The target is a DUF2203 domain-containing protein from Chloroflexota, and the sequence used here may be just one domain of it.

Target sequence: MTPVEQRLREQLEEQIRLNEWLYEQLERQRALNAELRRAVADLARAFQESLASAVEAGEAGDLAAVRRLTRANQQHWQHYLQQIVAAANRLATNDADKG

Its site is a long, almost wholly helical surface, where a strip of hydrophobic side chains is interspersed with arginines and glutamines. The minibinder lays two helices along it.

Starting binder: PSIDEDLKDSFDDLMDEAADKIEEILDKVDNDAPKEEVVAALLSLSETSEEAFEVLMEIFEQMEELLEALDDEADDEEEEEEEEED

Predicted starting complex, target first:
């Protein structure tokens, strides 16, 4: 094998490894996005169920229960934002880790 | 590109609205507002939060479509290169 042929082989092998790495990064990002969508849907369902309970309590005149459930929902609302920001940061970090 | 900015702006606005409505509910309860006003505020929060979650899900769906398009484009390039070697 000539030195030129060996150099071309090495370049091809590096391009194959880069392509495989890119596919792996794309698949990781798709899986993360799908997991986040499922987590948001689950949290949204829990949030709406808690609101339905708060409505029921309010209709019964139990305003202490409304206060308790609403404060819990306030903390869950802030928690959803933190989860979304953390996931977005992981996606941005994966873009920066090429190399 | 304009759709992603509109969705992000809508989500930010809805998040601020929901936070305001949460504080309104707590204020009404703390001031012994009529239960009908408390229930109406809770239903208003339910509507705003549902819309916010829907916008967020649409943002993630657009991201998935972008990632699928990038994956498809890479596959086309690989097939083209393989055919040239033959």
């Amino acid at each position: 094998m000539t030195p030129v042929e060996q150099r071309l082989r090495e370049q091809l092998e590096e391009q194959i490894r880069l392509n495989e790495w890119l596919y792996e990064q794309l698949e990781r990002q798709r899986a993360l996005n799908a997991e986040l969508r499922r987590a948001v849907a689950d949290l949204a369902r829990a949030f709406q169920e808690s609101l339905a309970s708060a409505v029921e309590a309010g209709e019964a005149g139990d305003l202490a229960a409304v206060r308790r459930l609403t404060r819990a929902n306030q903390q869950h609302w802030q928690h959803y934002l933190q989860q979304i920001v953390a996931a977005a940061n992981r996606l941005a970090t994966n873009d920066a880790d090429k190399g | 590109p304009s759709i992603d900015e509109d969705l992000k702006d809508s989500f930010d606005d809805l998040m601020d609205e929901a936070a305001d409505k949460i504080e309104e509910i707590l204020d009404k309860v703390d001031n012994d507002a009529p239960k009908e006003e408390v229930v109406a505020a809770l239903l208003s929060l339910s509507e705003t939060s549902e819309e916010a979650f829907e916008v967020l899900m649409e943002i993630f769906e657009q991201m998935e479509e972008l990632l699928e398009a990038l994956d498809d484009e890479a596959d086309d390039e690989e097939e083209e290169e393989e055919e040239e070697e033959d």

Binder helix 1 follows the target from L81 and W77 to L63, and helix 2 runs back from target E59, past F47 and V40, to R30 and Y23. All complexes here are modeled, so the structures and binding outcomes are predictions rather than measurements. Each variant is compared with the reference, the best design so far. Residues belong to the binder unless identified as the target's.

## Variant 1: V38W/A74M

V38W/A74M is computed to be unfavorable. At the start of helix 2, W38 keeps valine's contacts with target L63 and V66 and adds G58, while distant M74 reaches target L22 and Y23. However, V29 loses target V66, and V39 loses target G58 and E59. The bulky indole may be displacing its neighbors, though the swaps are not tested separately.

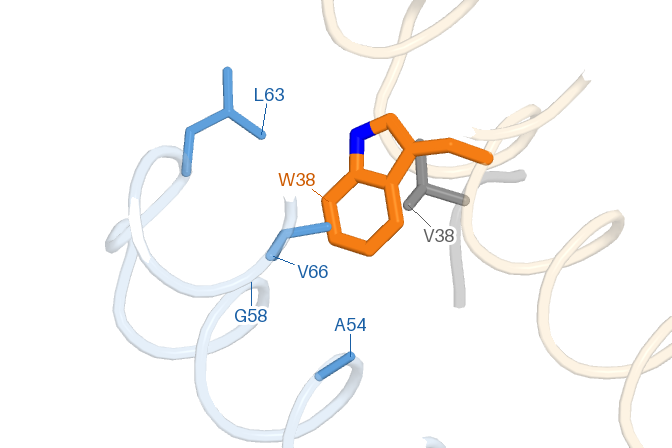
V38W beside target G58, L63 and V66, with the old side chain gray, the new one orange and target residues blue. Only one of the repeated predictions is pictured each time, with dashes for its possible hydrogen bonds; the discussion ignores those that don't recur across predictions.

## Variant 2: M63A/E64D

The helix 2 pair M63A/E64D is computed to be neutral. Alanine gives up most of methionine's contact with target N33, while the shorter D64 still forms a salt bridge to target R30. The starting design remains the reference.

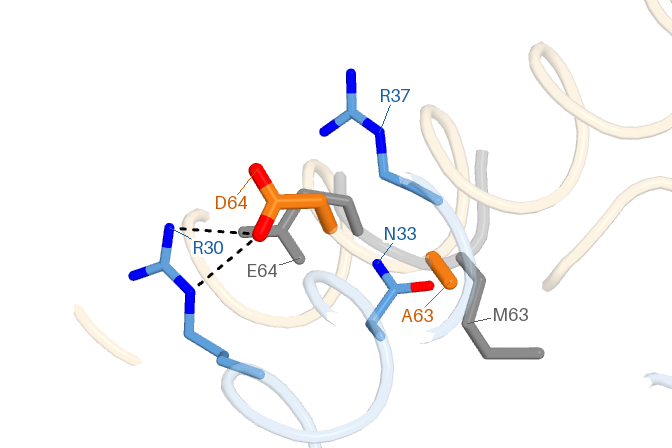
M63A and E64D with target R30, N33 and R37.

## Variant 3: M15K/L66V

M15K/L66V is computed to be favorable and becomes the reference. In helix 1, M15 lies against target W77 and L81; lysine keeps the L81 contact, presumably through its aliphatic stem, and makes a backbone hydrogen bond with W77. Position 66 has no stable target contact either way. That points toward K15, but an indirect contribution from V66 is possible.

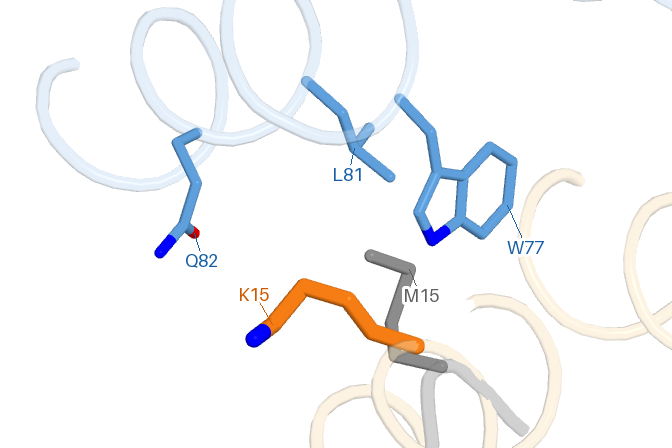
M15K near target W77, L81 and Q82.

## Variant 4: E80R/E82G

In the acidic tail, E80R/E82G is computed to make no real difference. Neither position holds the target before or after, which probably explains why the charge change matters so little.

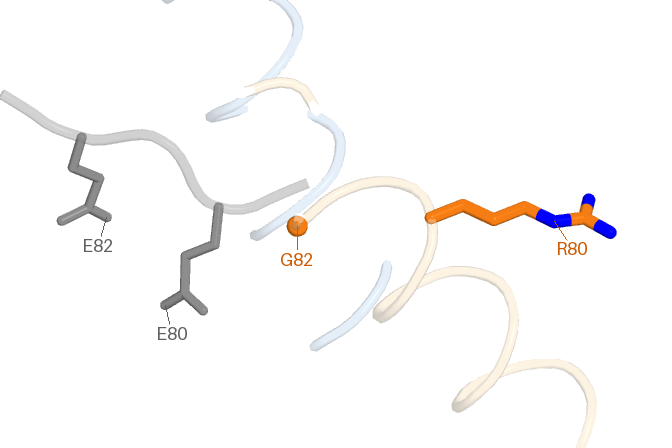
E80R and E82G, with the old binder overlaid on the new pose and no target residue near enough to draw.

## Variant 5: A19E/M57E/E85N

The computed effect of A19E/M57E/E85N is neutral. E19 hydrogen-bonds to target W77, which alanine only grazes, but K15's backbone bond and the contacts of I22 and A52 with that tryptophan disappear. E57 exchanges packing against target R37 and V40 for a salt bridge to R37, and position 85 stays off the interface. Gains and losses may cancel, and the swaps are not kept.

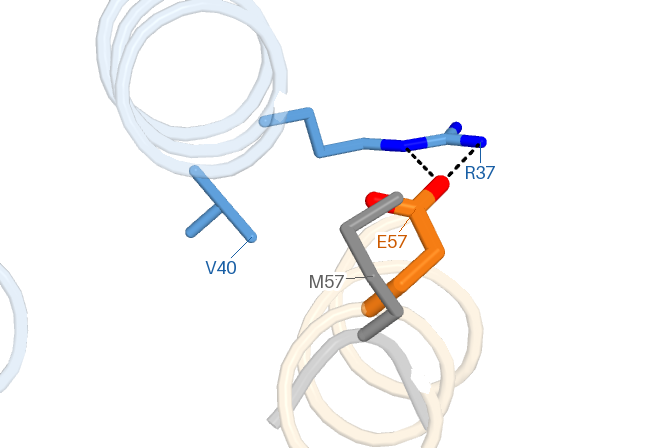
M57E facing target R37 and V40.

## Variant 6: A52R/F60Y

A52R/F60Y is computed to be strongly unfavorable. In the reference, A52 sits against target W77, and F60 nestles among target L36, R37, V40, I84 and A88. The variant cannot be placed reliably, so its contacts are unknown. A long charged chain in alanine's place, or a hydroxyl in that largely nonpolar pocket, could each disrupt the fit of helix 2.

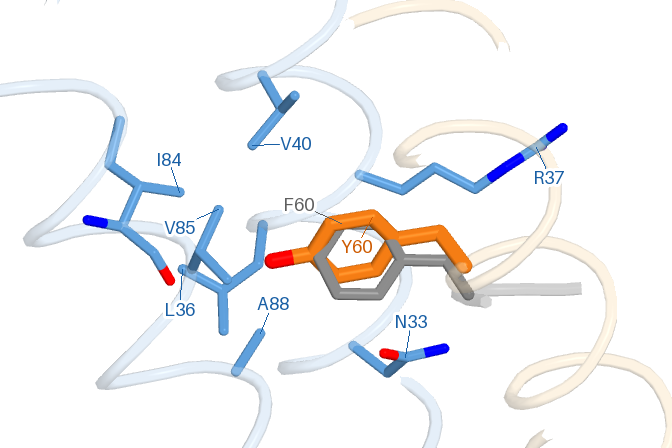
F60Y with target L36, R37, V40, I84 and A88.

## Variant 7: K15W/K35Q

Together, K15W/K35Q are computed to be unfavorable. W15 retains the backbone bond to target W77 and leans against that residue, but lets go of target L81. Q35 preserves the hydrogen bond to the backbone of target E59 and also engages G58. Losing target L81 may outweigh these additions, although the loss of two positive charges could matter too.

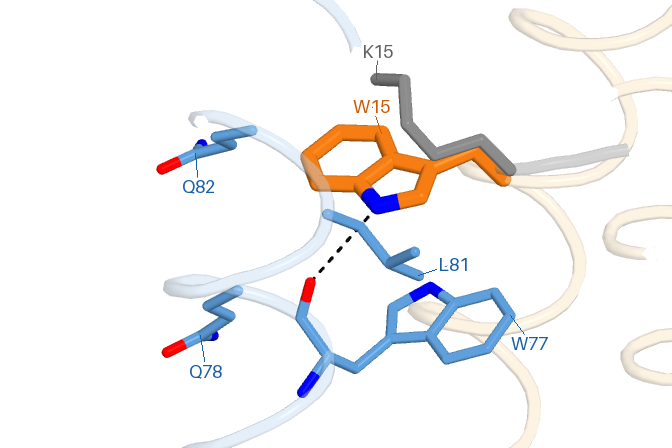
K15W alongside target W77, Q78, L81 and Q82.

## Variant 8: A18V/A19E/E50D

A18V/A19E/E50D is computed to be favorable, and these swaps join M15K/L66V in the reference. V18 presents a larger hydrophobic group to target W77, and E19 hydrogen-bonds to the same residue. K15's backbone bond and the contacts of I22 and S49 with that tryptophan are lost, while M57 gains target A41. Position 50 remains marginal to target Q48. Since A19E also appears in neutral variant 5, V18 is a tempting explanation, but no variant isolates it.

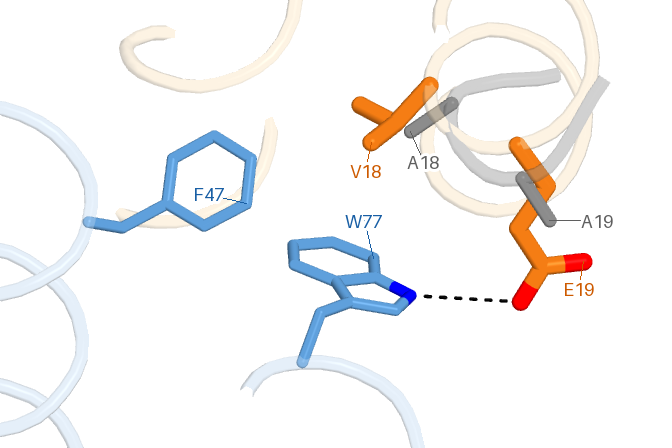
A18V and A19E next to target F47 and W77.

## Variant 9: M63A/E64D/E78T

Against the updated reference, M63A/E64D/E78T is computed to be neutral. M63 now rests on target L91, a contact alanine forfeits. D64 maintains the bridge to target R30, which E68 also comes to touch, and position 78 merely shifts from skimming target Y23 to skimming N19. The methionine contact appears dispensable.

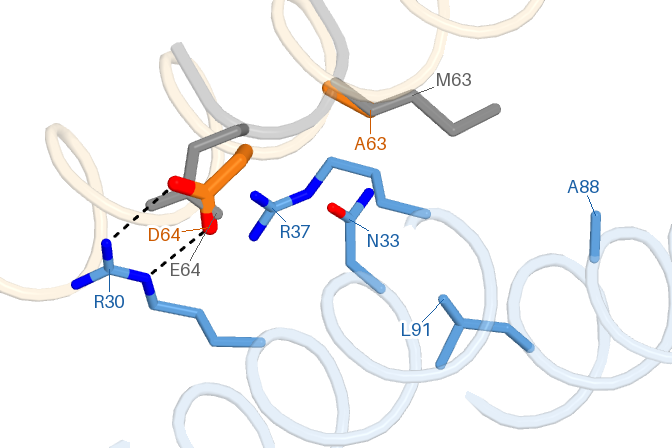
M63A and E64D amid target R30, N33, A88 and L91.

## Variant 10: L45I/F53H/L56V

In the middle of helix 2, L45I/F53H/L56V is computed to be unfavorable. F53 spans target L43, A44, F47 and W77; histidine keeps only A44 of these, turning to target V40 and hydrogen-bonding to Y80. I45 adds target F47 to L51, V56 moves from target V40 to I84, and K15 and E19 disengage from target W77. A smaller, polar ring plausibly suits this hydrophobic patch less well, though the other swaps may share the cost.

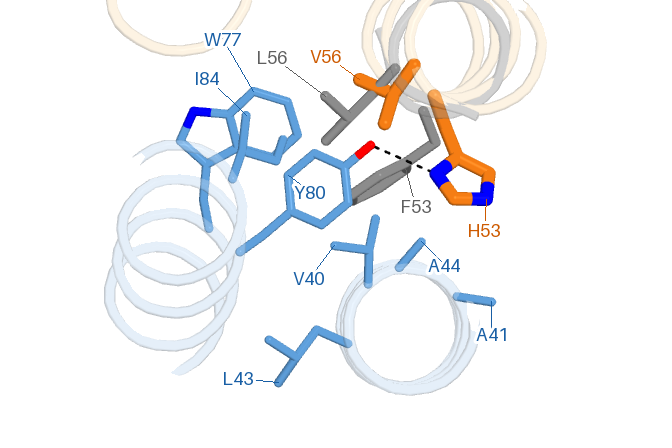
F53H and L56V among target V40, A44, W77, Y80 and I84.

## Variant 11: V39G/L67A

The double truncation V39G/L67A is computed to be unfavorable. G39 abandons target G58 and E59, A67 keeps target R30 but not Q29, and D75 loses a hydrogen bond to target Y23. Reduced packing toward both ends of helix 2 is a likely cause, and glycine may also loosen the helix.

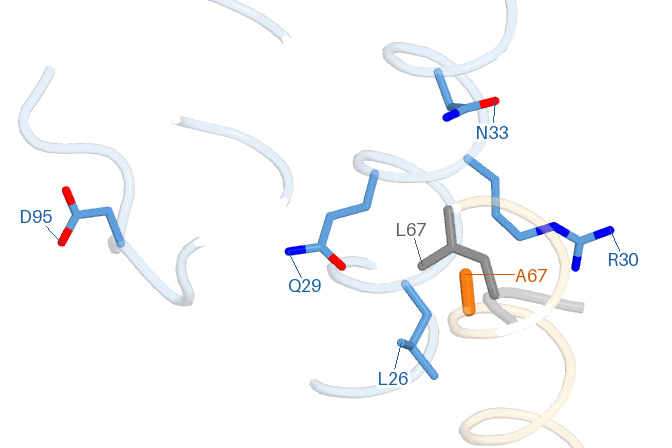
L67A near target L26, Q29, R30 and N33.

## Variant 12: E19L/V29D

For E19L/V29D, the computed outcome is strongly unfavorable. L19 replaces the hydrogen bond to target W77 with nonpolar contact to W77 and Q78. V29 fits against target L63, V66 and R67, whereas aspartate holds only R67, now with a salt bridge. Farther away, M57 loses target R37 and A41. The ion pair probably cannot repay putting a charge beside a hydrophobic patch, although L19 may contribute.

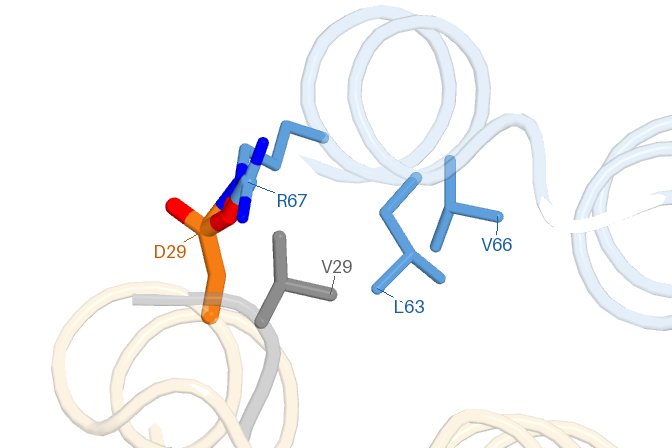
V29D beside target L63, V66 and R67.

## Variant 13: M63A/E64D

Applied to the current reference, M63A/E64D is again computed to be neutral. Contact with target L91 goes and the bridge to target R30 stays, matching variant 9 without its third swap.

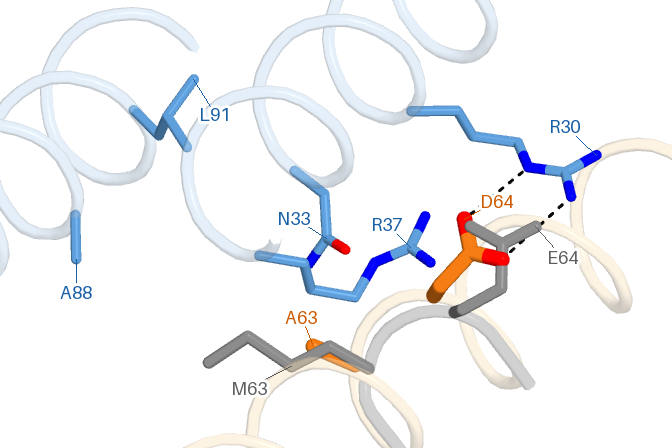
M63A and E64D shown with target R30, N33 and L91.

## Variant 14: D71E/E78T

D71E/E78T is computed to be on a par with the reference. The longer E71 preserves the salt bridge to target R30 and reaches Y23. T78 hydrogen-bonds to target N19, and E68 also pairs with target R30. These extra polar contacts may bring little because water competes for them.

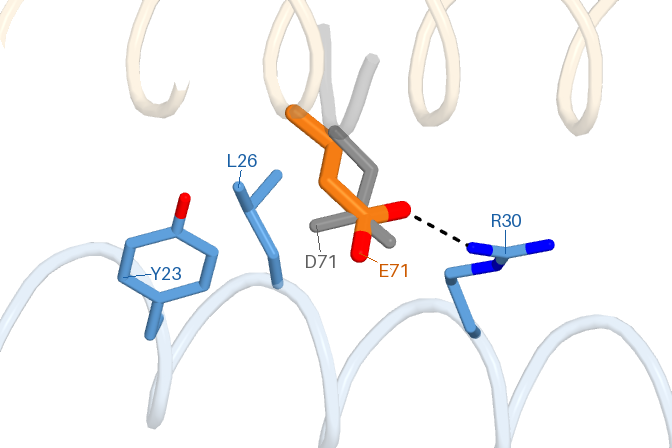
D71E with target Y23, L26 and R30.

## Variant 15: D32G/M63A/E83A

No appreciable change is computed for D32G/M63A/E83A. Loop positions 32 and 83 have no lasting target contact in either form. A63 again releases target L91, and V29 slips off target V66, with no evident net cost.

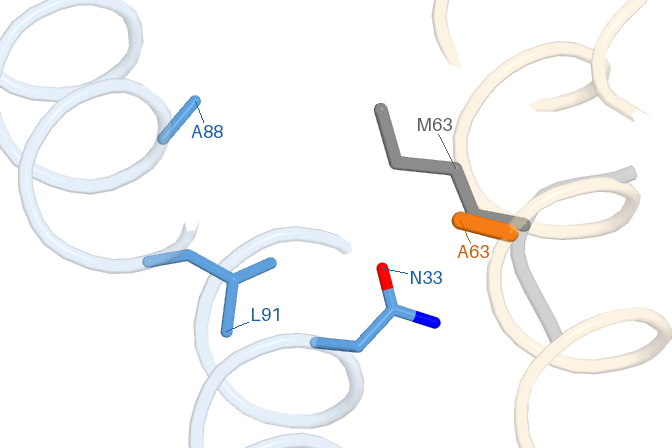
M63A near target N33, A88 and L91.

## Variant 16: L26I/S46A

L26I/S46A is computed to be neutral. Like leucine, I26 lies across target R67, T70 and R71. A46 retains the backbone bond to target Q48 but loses serine's side-chain bond and its contact with target L51. New polar links, from E19 to target Q74 and Q78 and from E23 to target R71, may offset this and the lost packing at I25 and V29.

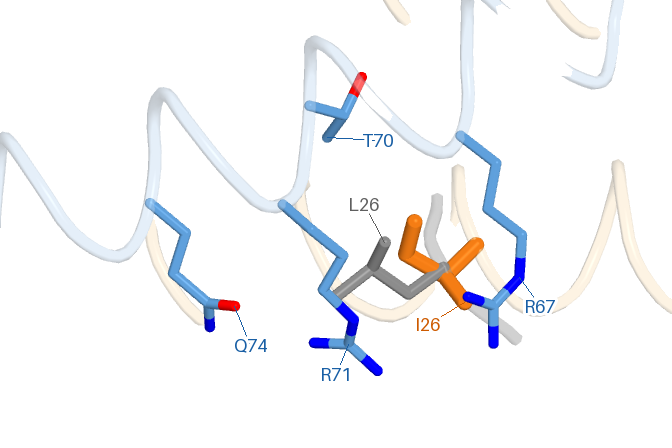
L26I against target R67, T70, R71 and Q74.

## Variant 17: I25N/S49N

Introducing two asparagines, I25N/S49N, is computed to be unfavorable. N25 scarcely reaches target T70, where isoleucine rests. S49 touches target F47 and hydrogen-bonds to Q48, but N49 turns to target L51 instead, and S46 loses its backbone bond to target Q48. Either the thinner packing on helix 1 or the disturbed bonding on helix 2 could be responsible.

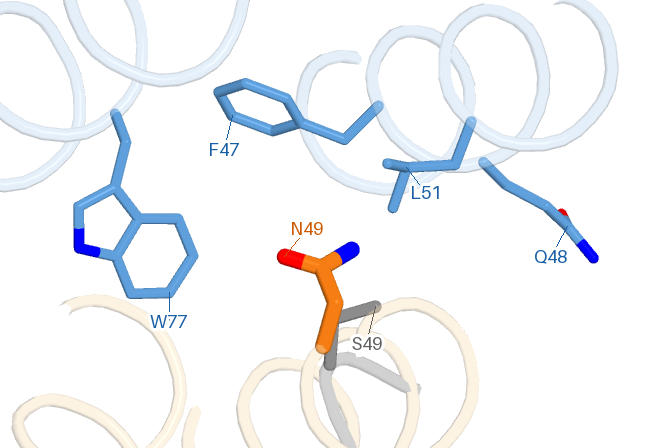
S49N among target F47, Q48, L51 and W77.

## Variant 18: L26V/E64M/E68K

The computed result for L26V/E64M/E68K is neutral. V26 holds target R67 and R71 but not T70. M64 replaces the salt bridge with packing along target R30 and N33, and K68 loses glutamate's faint contact with that arginine. E19 gains bonds to target Q74 and Q78. The bridge from position 64 seems replaceable, perhaps because D71 still pairs with target R30.

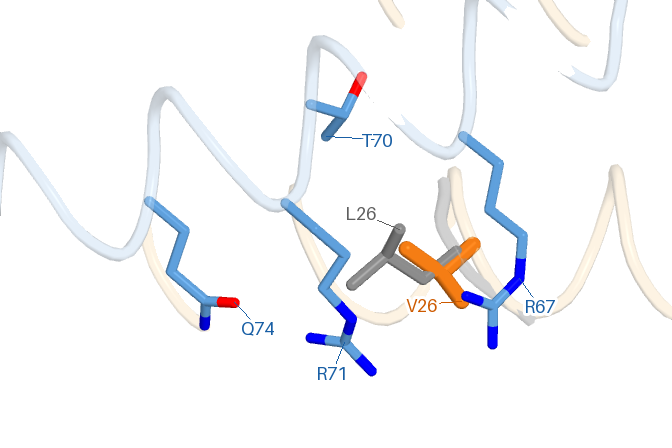
L26V beside target R67, T70, R71 and Q74.

## Variant 19: L67I/D71Q

L67I/D71Q is computed to be neither favorable nor unfavorable. I67 preserves leucine's contacts with target Q29 and R30. Q71 turns the salt bridge to target R30 into a hydrogen bond and touches target L26, so a neutral partner seems adequate here while E64 remains.

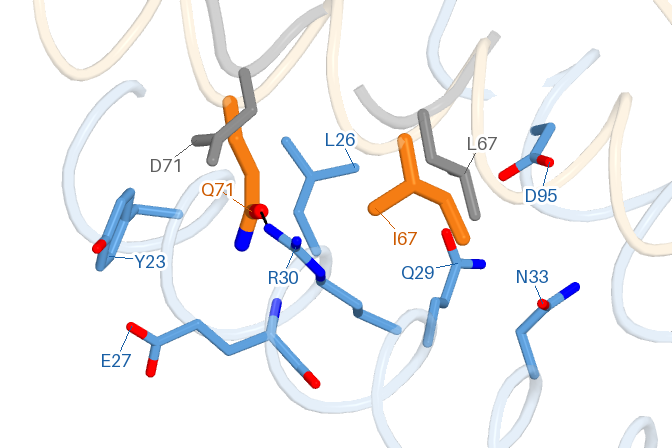
L67I and D71Q with target Y23, L26, Q29 and R30.

## The resulting design

The best design overall is variant 8, which carries M15K/A18V/A19E/E50D/L66V. It is computed to be favorable relative to the start, and its interface is modeled with confidence.

Final binder: PSIDEDLKDSFDDLKDEVEDKIEEILDKVDNDAPKEEVVAALLSLSETSDEAFEVLMEIFEQMEEVLEALDDEADDEEEEEEEEED

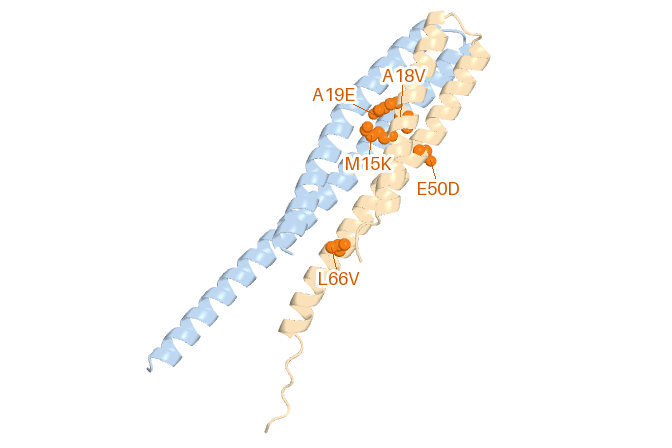
The whole final complex, with the target pale blue, the binder pale orange and side chains that differ from the start as orange spheres.

## What the predictions favor

The predictions favor hydrophobic packing along both helices, although the swaps come in groups, so each position's role is inferred. At the center, they prefer phenylalanine at 53, against target F47 and W77, and at 60, against target L36, V40 and I84. Around target W77 and L81, the favored combination is K15, V18 and a hydrogen-bonding E19, with a small residue at 52. Near the turn between the binder's helices, modest aliphatic side chains at 25, 29, 38 and 39 cover the target from G58 to T70.

Serine at 49 suits target Q48, and leucine or isoleucine at 67 suits target Q29 and R30. An acid at 64 or 71 pairs with that arginine; either can be replaced, but removing both is untested. Position 63 and the sampled loop and tail positions are tolerant.

The predictions argue against charged or more polar groups at 25, 29, 52, 53 and 60, tryptophan at 15 or 38, and stripping back 39 and 67 together. A new salt bridge or hydrogen bond does not appear to compensate for losing the main hydrophobic packing.